# Minibinder mutations against a limonene-1,2-epoxide hydrolase domain

The target is a limonene-1,2-epoxide hydrolase domain-containing protein from Actinomycetes.

Target sequence: MPVKTASDTTSDQHELRALEFFAAWGESFDAMCTPFNVLASEGVWDQRPIPKLTGPRQAMRFLRIAHRVLGLATIDVEILSIASNDDVVHTARIDRLRRADGTLIAAAPVAGVLTFDAGKITHWREYFDATGFLAQTVATSLTHPIRRLGGSLRP

Starting binder sequence: MELNKDQKVPVSMVLGILLSDDPKMVKIYLDLIDGDISPDEHVKKTAEQVKRLGSKDETIIALLKLIQ

All structures and effects on binding described here are computed predictions, not measurements.

## The middle of helix 1

With M13A, in the binder's first helix, the modelled interface deteriorates sharply. Met13 rests against the target's Ile65, whereas alanine holds no lasting contact. The binder's Ser20 picks up the target's Pro51, but this apparently cannot replace a long nonpolar side chain reaching across the interface.

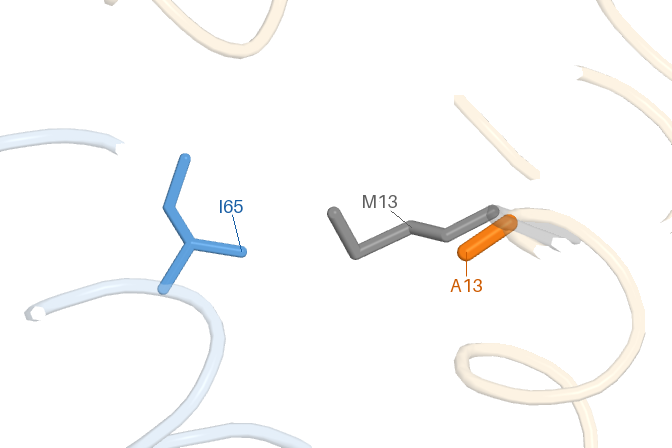
M13A beside the target's Ile65, with the old side chain in gray, the new one in orange and target residues in blue. These views use one predicted model apiece and draw its polar contacts as dashes; a bond that most other predictions lack is treated as absent in the text.

V11W is predicted to impair binding. Val11 only grazes the target's Leu142, while tryptophan covers Val138, Ser141 and Leu142. However, the binder's Leu3 loses Leu142 and its Val14 loses Val138, so the large ring seems to displace existing contacts. The baseline, the best design so far, remains the starting sequence.

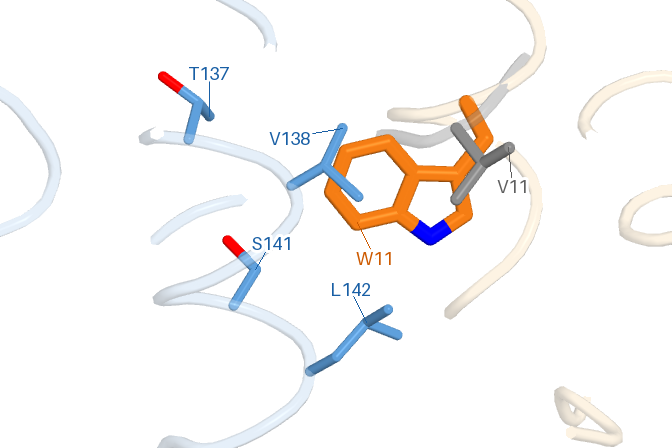
V11W with the target's Thr137, Val138, Ser141 and Leu142.

## Helix 2, from Pro51 to Phe62 of the target

The modelled interface deteriorates with V26L. Both valine and leucine touch the target's Pro51, but the mutant loses the hydrogen bond from binder Ser20 to the backbone of target Pro49. A longer side chain may shift how the binder sits on this loop.

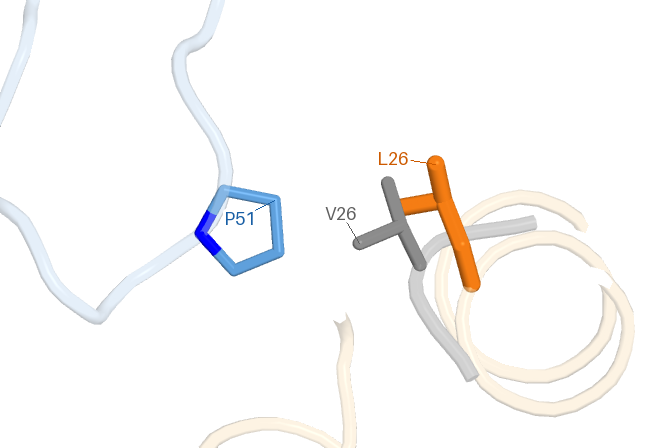
V26L beside the target's Pro51.

D34T is predicted to impair binding severely. The binder's Asp34 forms a hydrogen bond with the target's Gln58, whereas threonine merely brushes Gln58 and Arg61. Its hydroxyl probably lacks the reach or geometry for that bond, and a new contact between binder Tyr29 and target Phe62 does not compensate.

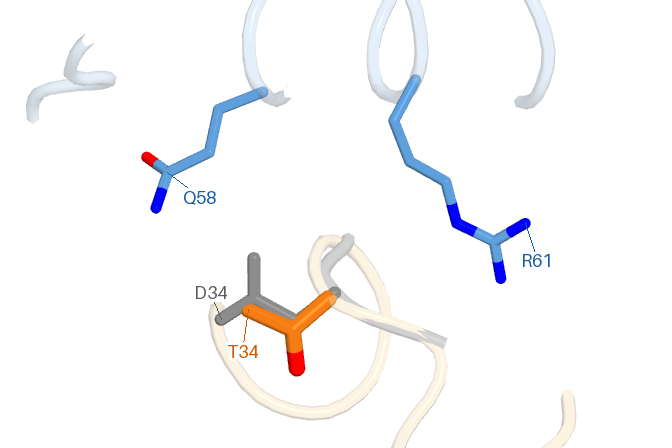
D34T with the target's Gln58 and Arg61.

Y29D also brings a large deterioration in the modelled interface. The ring of binder Tyr29 lies against the target's Ile50 and Pro51, and with aspartate the complex can no longer be placed reliably. The mutant's contacts are therefore unknown, but a small charged group is a plausible mismatch for this nonpolar patch.

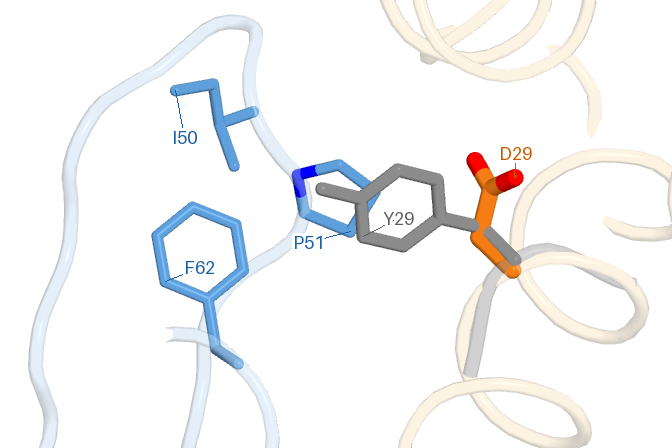
Y29D, laid onto the baseline's pose, with the target's Ile50, Pro51 and Phe62.

Returning to position 26, V26R is predicted to impair binding. Arginine hardly meets the target's Pro51, which valine covers, although binder Ser20 gains Pro51 and binder Tyr29 gains target Phe62. Together with the leucine mutant, this suggests that the site suits a compact nonpolar residue.

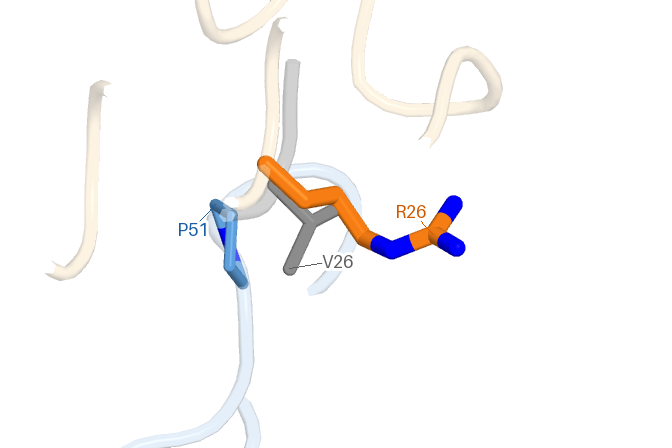
V26R beside the target's Pro51.

With I33V, the modelled interface deteriorates. Valine keeps isoleucine's contacts with the target's Leu53, Gln58 and Phe62, and its backbone adds a hydrogen bond to Arg61. Binder Tyr29 also reaches Phe62. These contacts do not explain the loss, though the smaller side chain may fill the space less snugly.

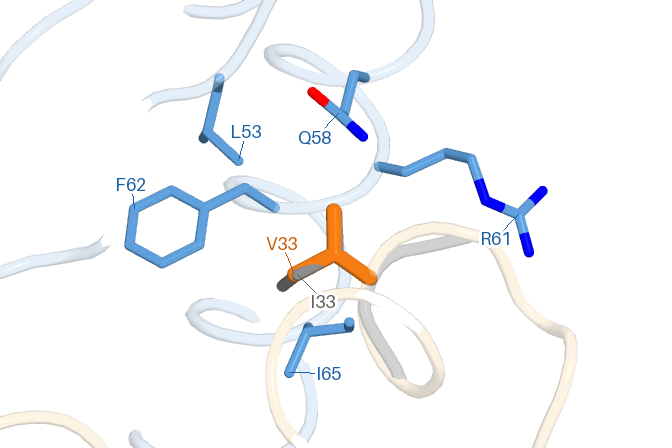
I33V among the target's Leu53, Gln58, Arg61, Phe62 and Ile65.

## The binder's N-terminal end, near the target's Leu142

Q7F, early in helix 1, is predicted to impair binding. Gln7 lightly touches the target's Leu142, and phenylalanine finds no stable partner, so the added nonpolar surface seems to go unused. Farther away, binder Ile33 loses its contact with target Leu53.

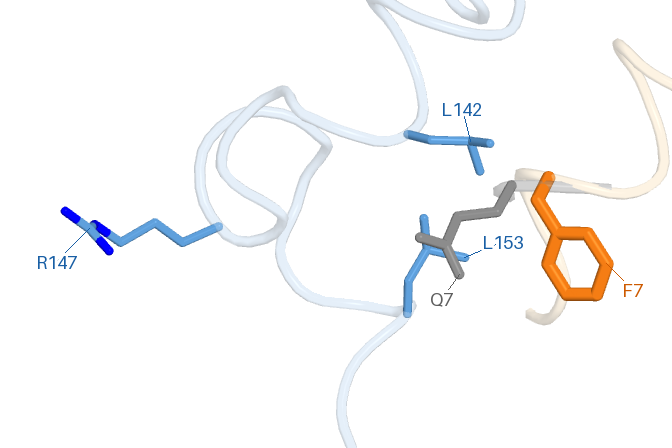
Q7F with the target's Leu142, Arg147 and Leu153.

L3V, in the binder's opening loop, leaves the modelled interface essentially unchanged and is not kept. Valine meets the target's Leu142 as leucine does. Binder Gln7 now leans on Leu142 and forms hydrogen bonds to the backbones of target Ser141 and Leu142, while binder Ile33 loses target Leu53. The gains and the loss may cancel.

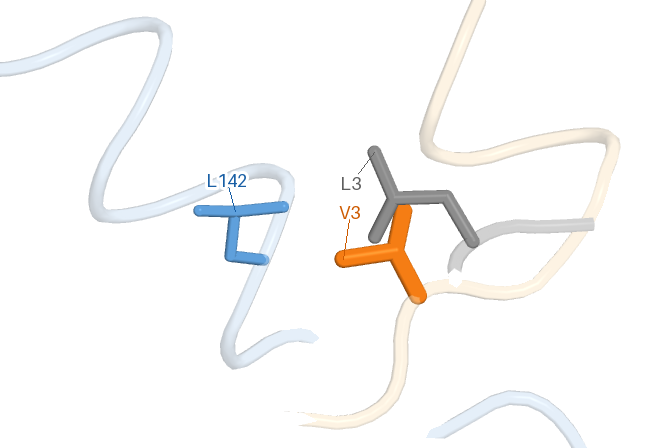
L3V beside the target's Leu142.

The modelled interface deteriorates with Q7L. Leucine sits against the target's Ser141 and Leu142 more fully than glutamine, but binder Leu3 loses Leu142 and binder Ile33 again loses target Leu53. Neither nonpolar replacement helps at position 7, which suggests that this edge of the interface suits a polar residue.

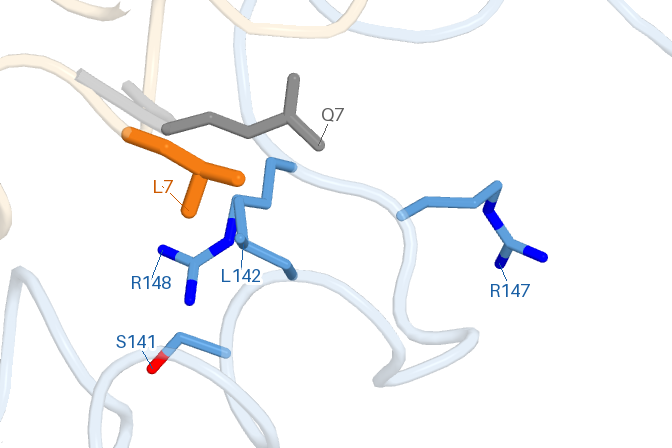
Q7L with the target's Ser141, Leu142, Arg147 and Arg148.

## Helix 1 near the target's Leu134

V14M is predicted to impair binding. Methionine retains valine's contacts with the target's Leu134 and Val138, and binder Tyr29 gains target Phe62, but binder Leu18 loses Leu134. As with tryptophan at position 11, a larger side chain appears to crowd out a neighbour.

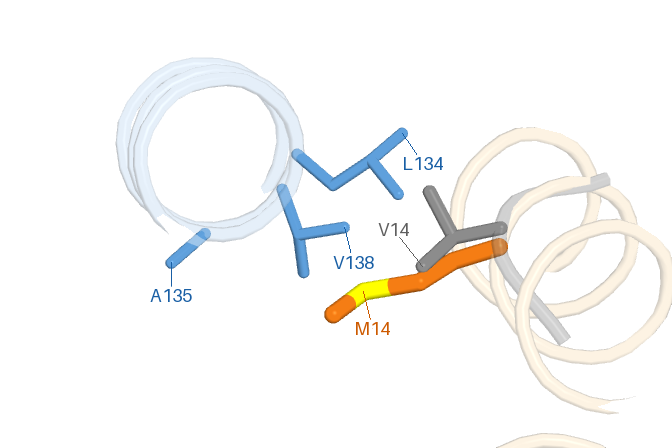
V14M with the target's Leu134, Ala135 and Val138.

With I17A, the modelled interface improves, and this mutant becomes the baseline. Ile17 touches the target's Pro49, Ile50 and Leu134, while alanine keeps only Ile50. Contacts alone do not account for the gain. Isoleucine may be too bulky for this spot, and alanine, which favors helices, may let helix 1 settle more comfortably.

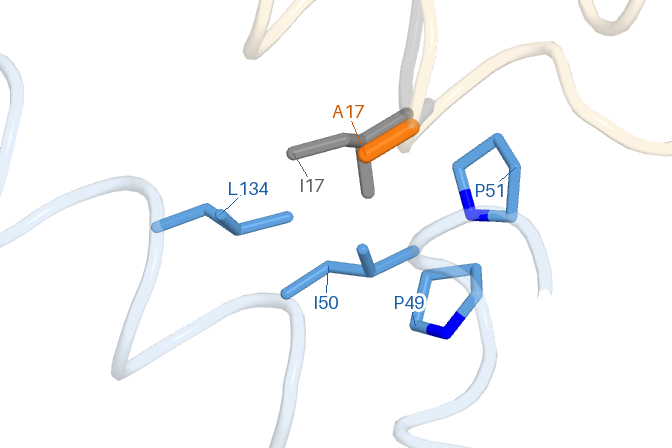
I17A among the target's Pro49, Ile50, Pro51 and Leu134.

## Helix 2 around the target's Gln58 and Phe62

On the baseline carrying Ala17, D34N makes little difference to predicted binding and is not adopted. Asparagine keeps aspartate's hydrogen bond to the target's Gln58. Set beside the threonine mutant, this implies that the bond and the side chain's shape matter more than the negative charge.

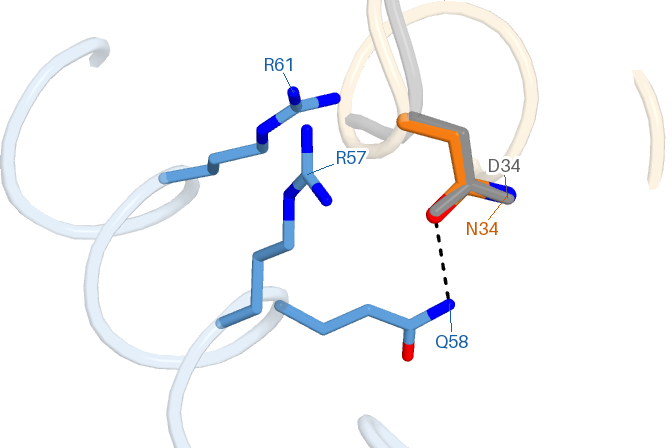
D34N with the target's Arg57, Gln58 and Arg61.

I33L causes the modelled interface to deteriorate markedly. Leucine still meets the target's Leu53 and Phe62 but loses Gln58, and a new hydrogen bond from the backbone of binder Leu32 to target Arg61 does not make up for it. Leucine has isoleucine's size with different branching, and valine has its branching with less bulk, so the site appears to need both features.

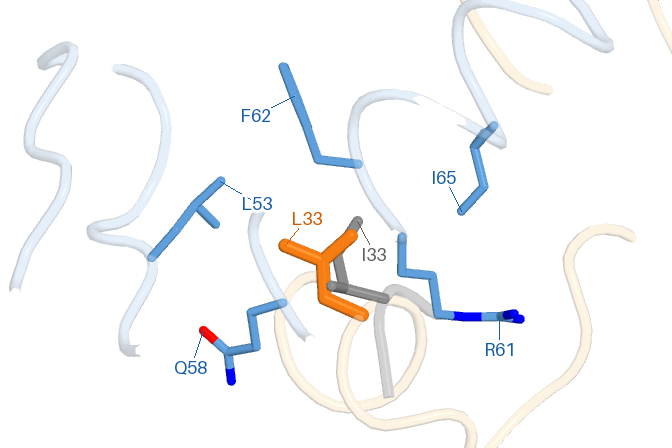
I33L among the target's Leu53, Gln58, Arg61, Phe62 and Ile65.

Predicted binding stays about level with Y29F, and the baseline keeps tyrosine. Phenylalanine preserves the contacts with the target's Ile50 and Pro51 and adds Phe62. Given the aspartate result, the ring seems to be what counts, while the hydroxyl is dispensable.

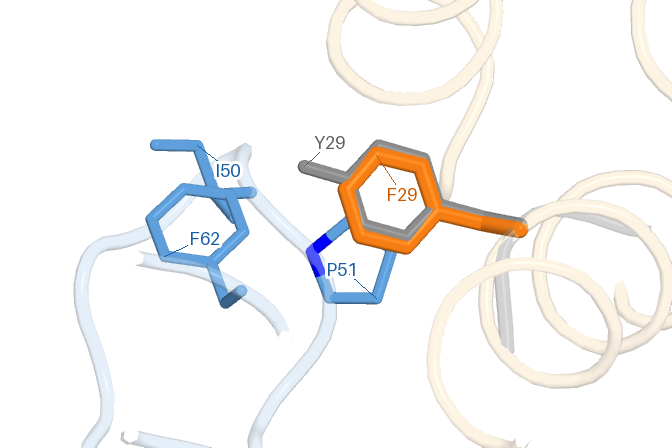
Y29F with the target's Ile50, Pro51 and Phe62.

## Binder positions 10 and 29

P10F, in helix 1, is predicted to improve binding and joins I17A in the baseline. In the preceding baseline, Pro10 touches the target's Val69 and Leu70. Phenylalanine keeps both and extends to Thr137, Val138 and Ser141, bridging two helical stretches of the target. Binder Asp6 also gains Val69, while binder Tyr29 loses target Ile50. The ring probably fills space that proline leaves open, and restoring a backbone NH may also steady the helix.

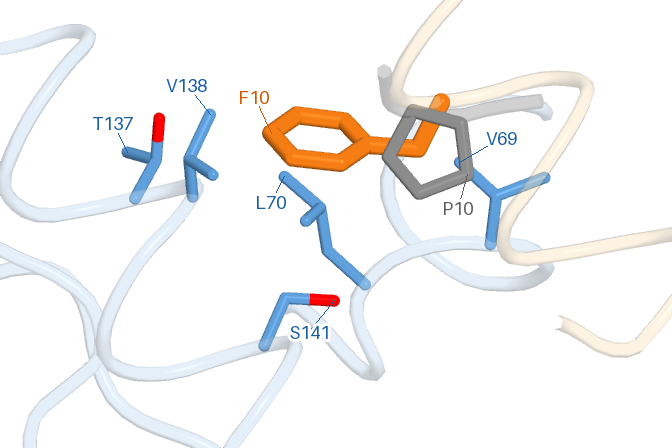
P10F among the target's Val69, Leu70, Thr137, Val138 and Ser141.

Tried on the baseline with Phe10, Y29F again leaves the modelled interface much as it is, so tyrosine stays. Here tyrosine touches only the target's Pro51, and phenylalanine adds Ile50 and Phe62, but binder Phe10 loses target Ser141. In both backgrounds, the two aromatic residues look interchangeable.

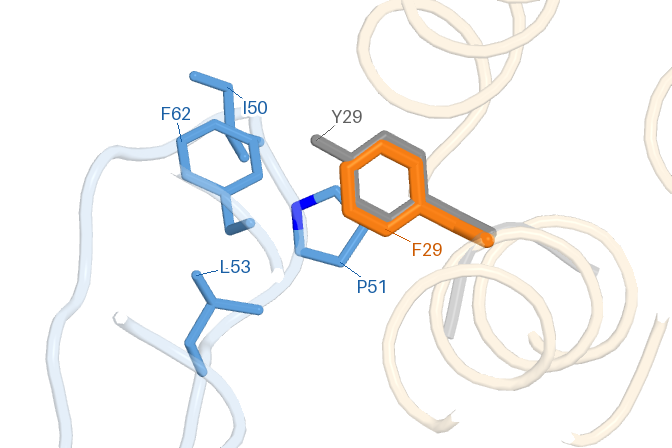
Y29F with the target's Ile50, Pro51, Leu53 and Phe62.

## What this target wants from a binder

The best design combines I17A and P10F. Its interface is modelled with confidence, and it is predicted to bind much better than the starting design.

Final binder sequence: MELNKDQKVFVSMVLGALLSDDPKMVKIYLDLIDGDISPDEHVKKTAEQVKRLGSKDETIIALLKLIQ

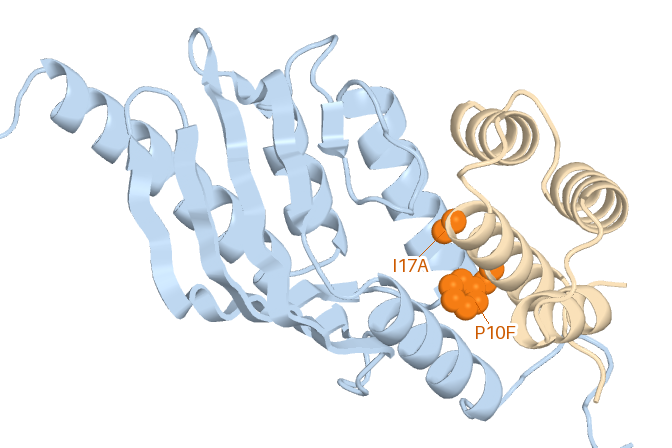
The whole final complex, with the target in pale blue, the binder in pale orange and the side chains that differ from the start as orange spheres.

The predictions favor a largely nonpolar face with carefully sized side chains. On helix 1, they favor an aromatic ring at position 10 spanning the target's Val69, Leu70 and Val138, and a long residue such as Met13 against the target's Ile65 and Phe62. Position 14 does better with compact valine on target Leu134 and Val138, and position 17 with small alanine beside target Ile50. In the opening loop, leucine or valine at position 3 can cover target Leu142.

On helix 2, the predictions favor Val26 and either tyrosine or phenylalanine at position 29 against the target's Pro51, with Ile33 fitted to the target's Leu53, Gln58 and Phe62. Aspartate or asparagine at position 34 supplies the hydrogen bond to target Gln58, and the bond from binder Ser20 to the backbone of target Pro49 also looks worth preserving.

The predictions disfavor truncating Met13, reshaping Ile33, placing threonine at position 34, introducing charge at 26 or 29, and making position 7 nonpolar. They also disfavor extra bulk at positions 11, 14 and 26. A larger side chain seems to pay only where there is room for it, and a longer set of contacts does not by itself mean better predicted binding.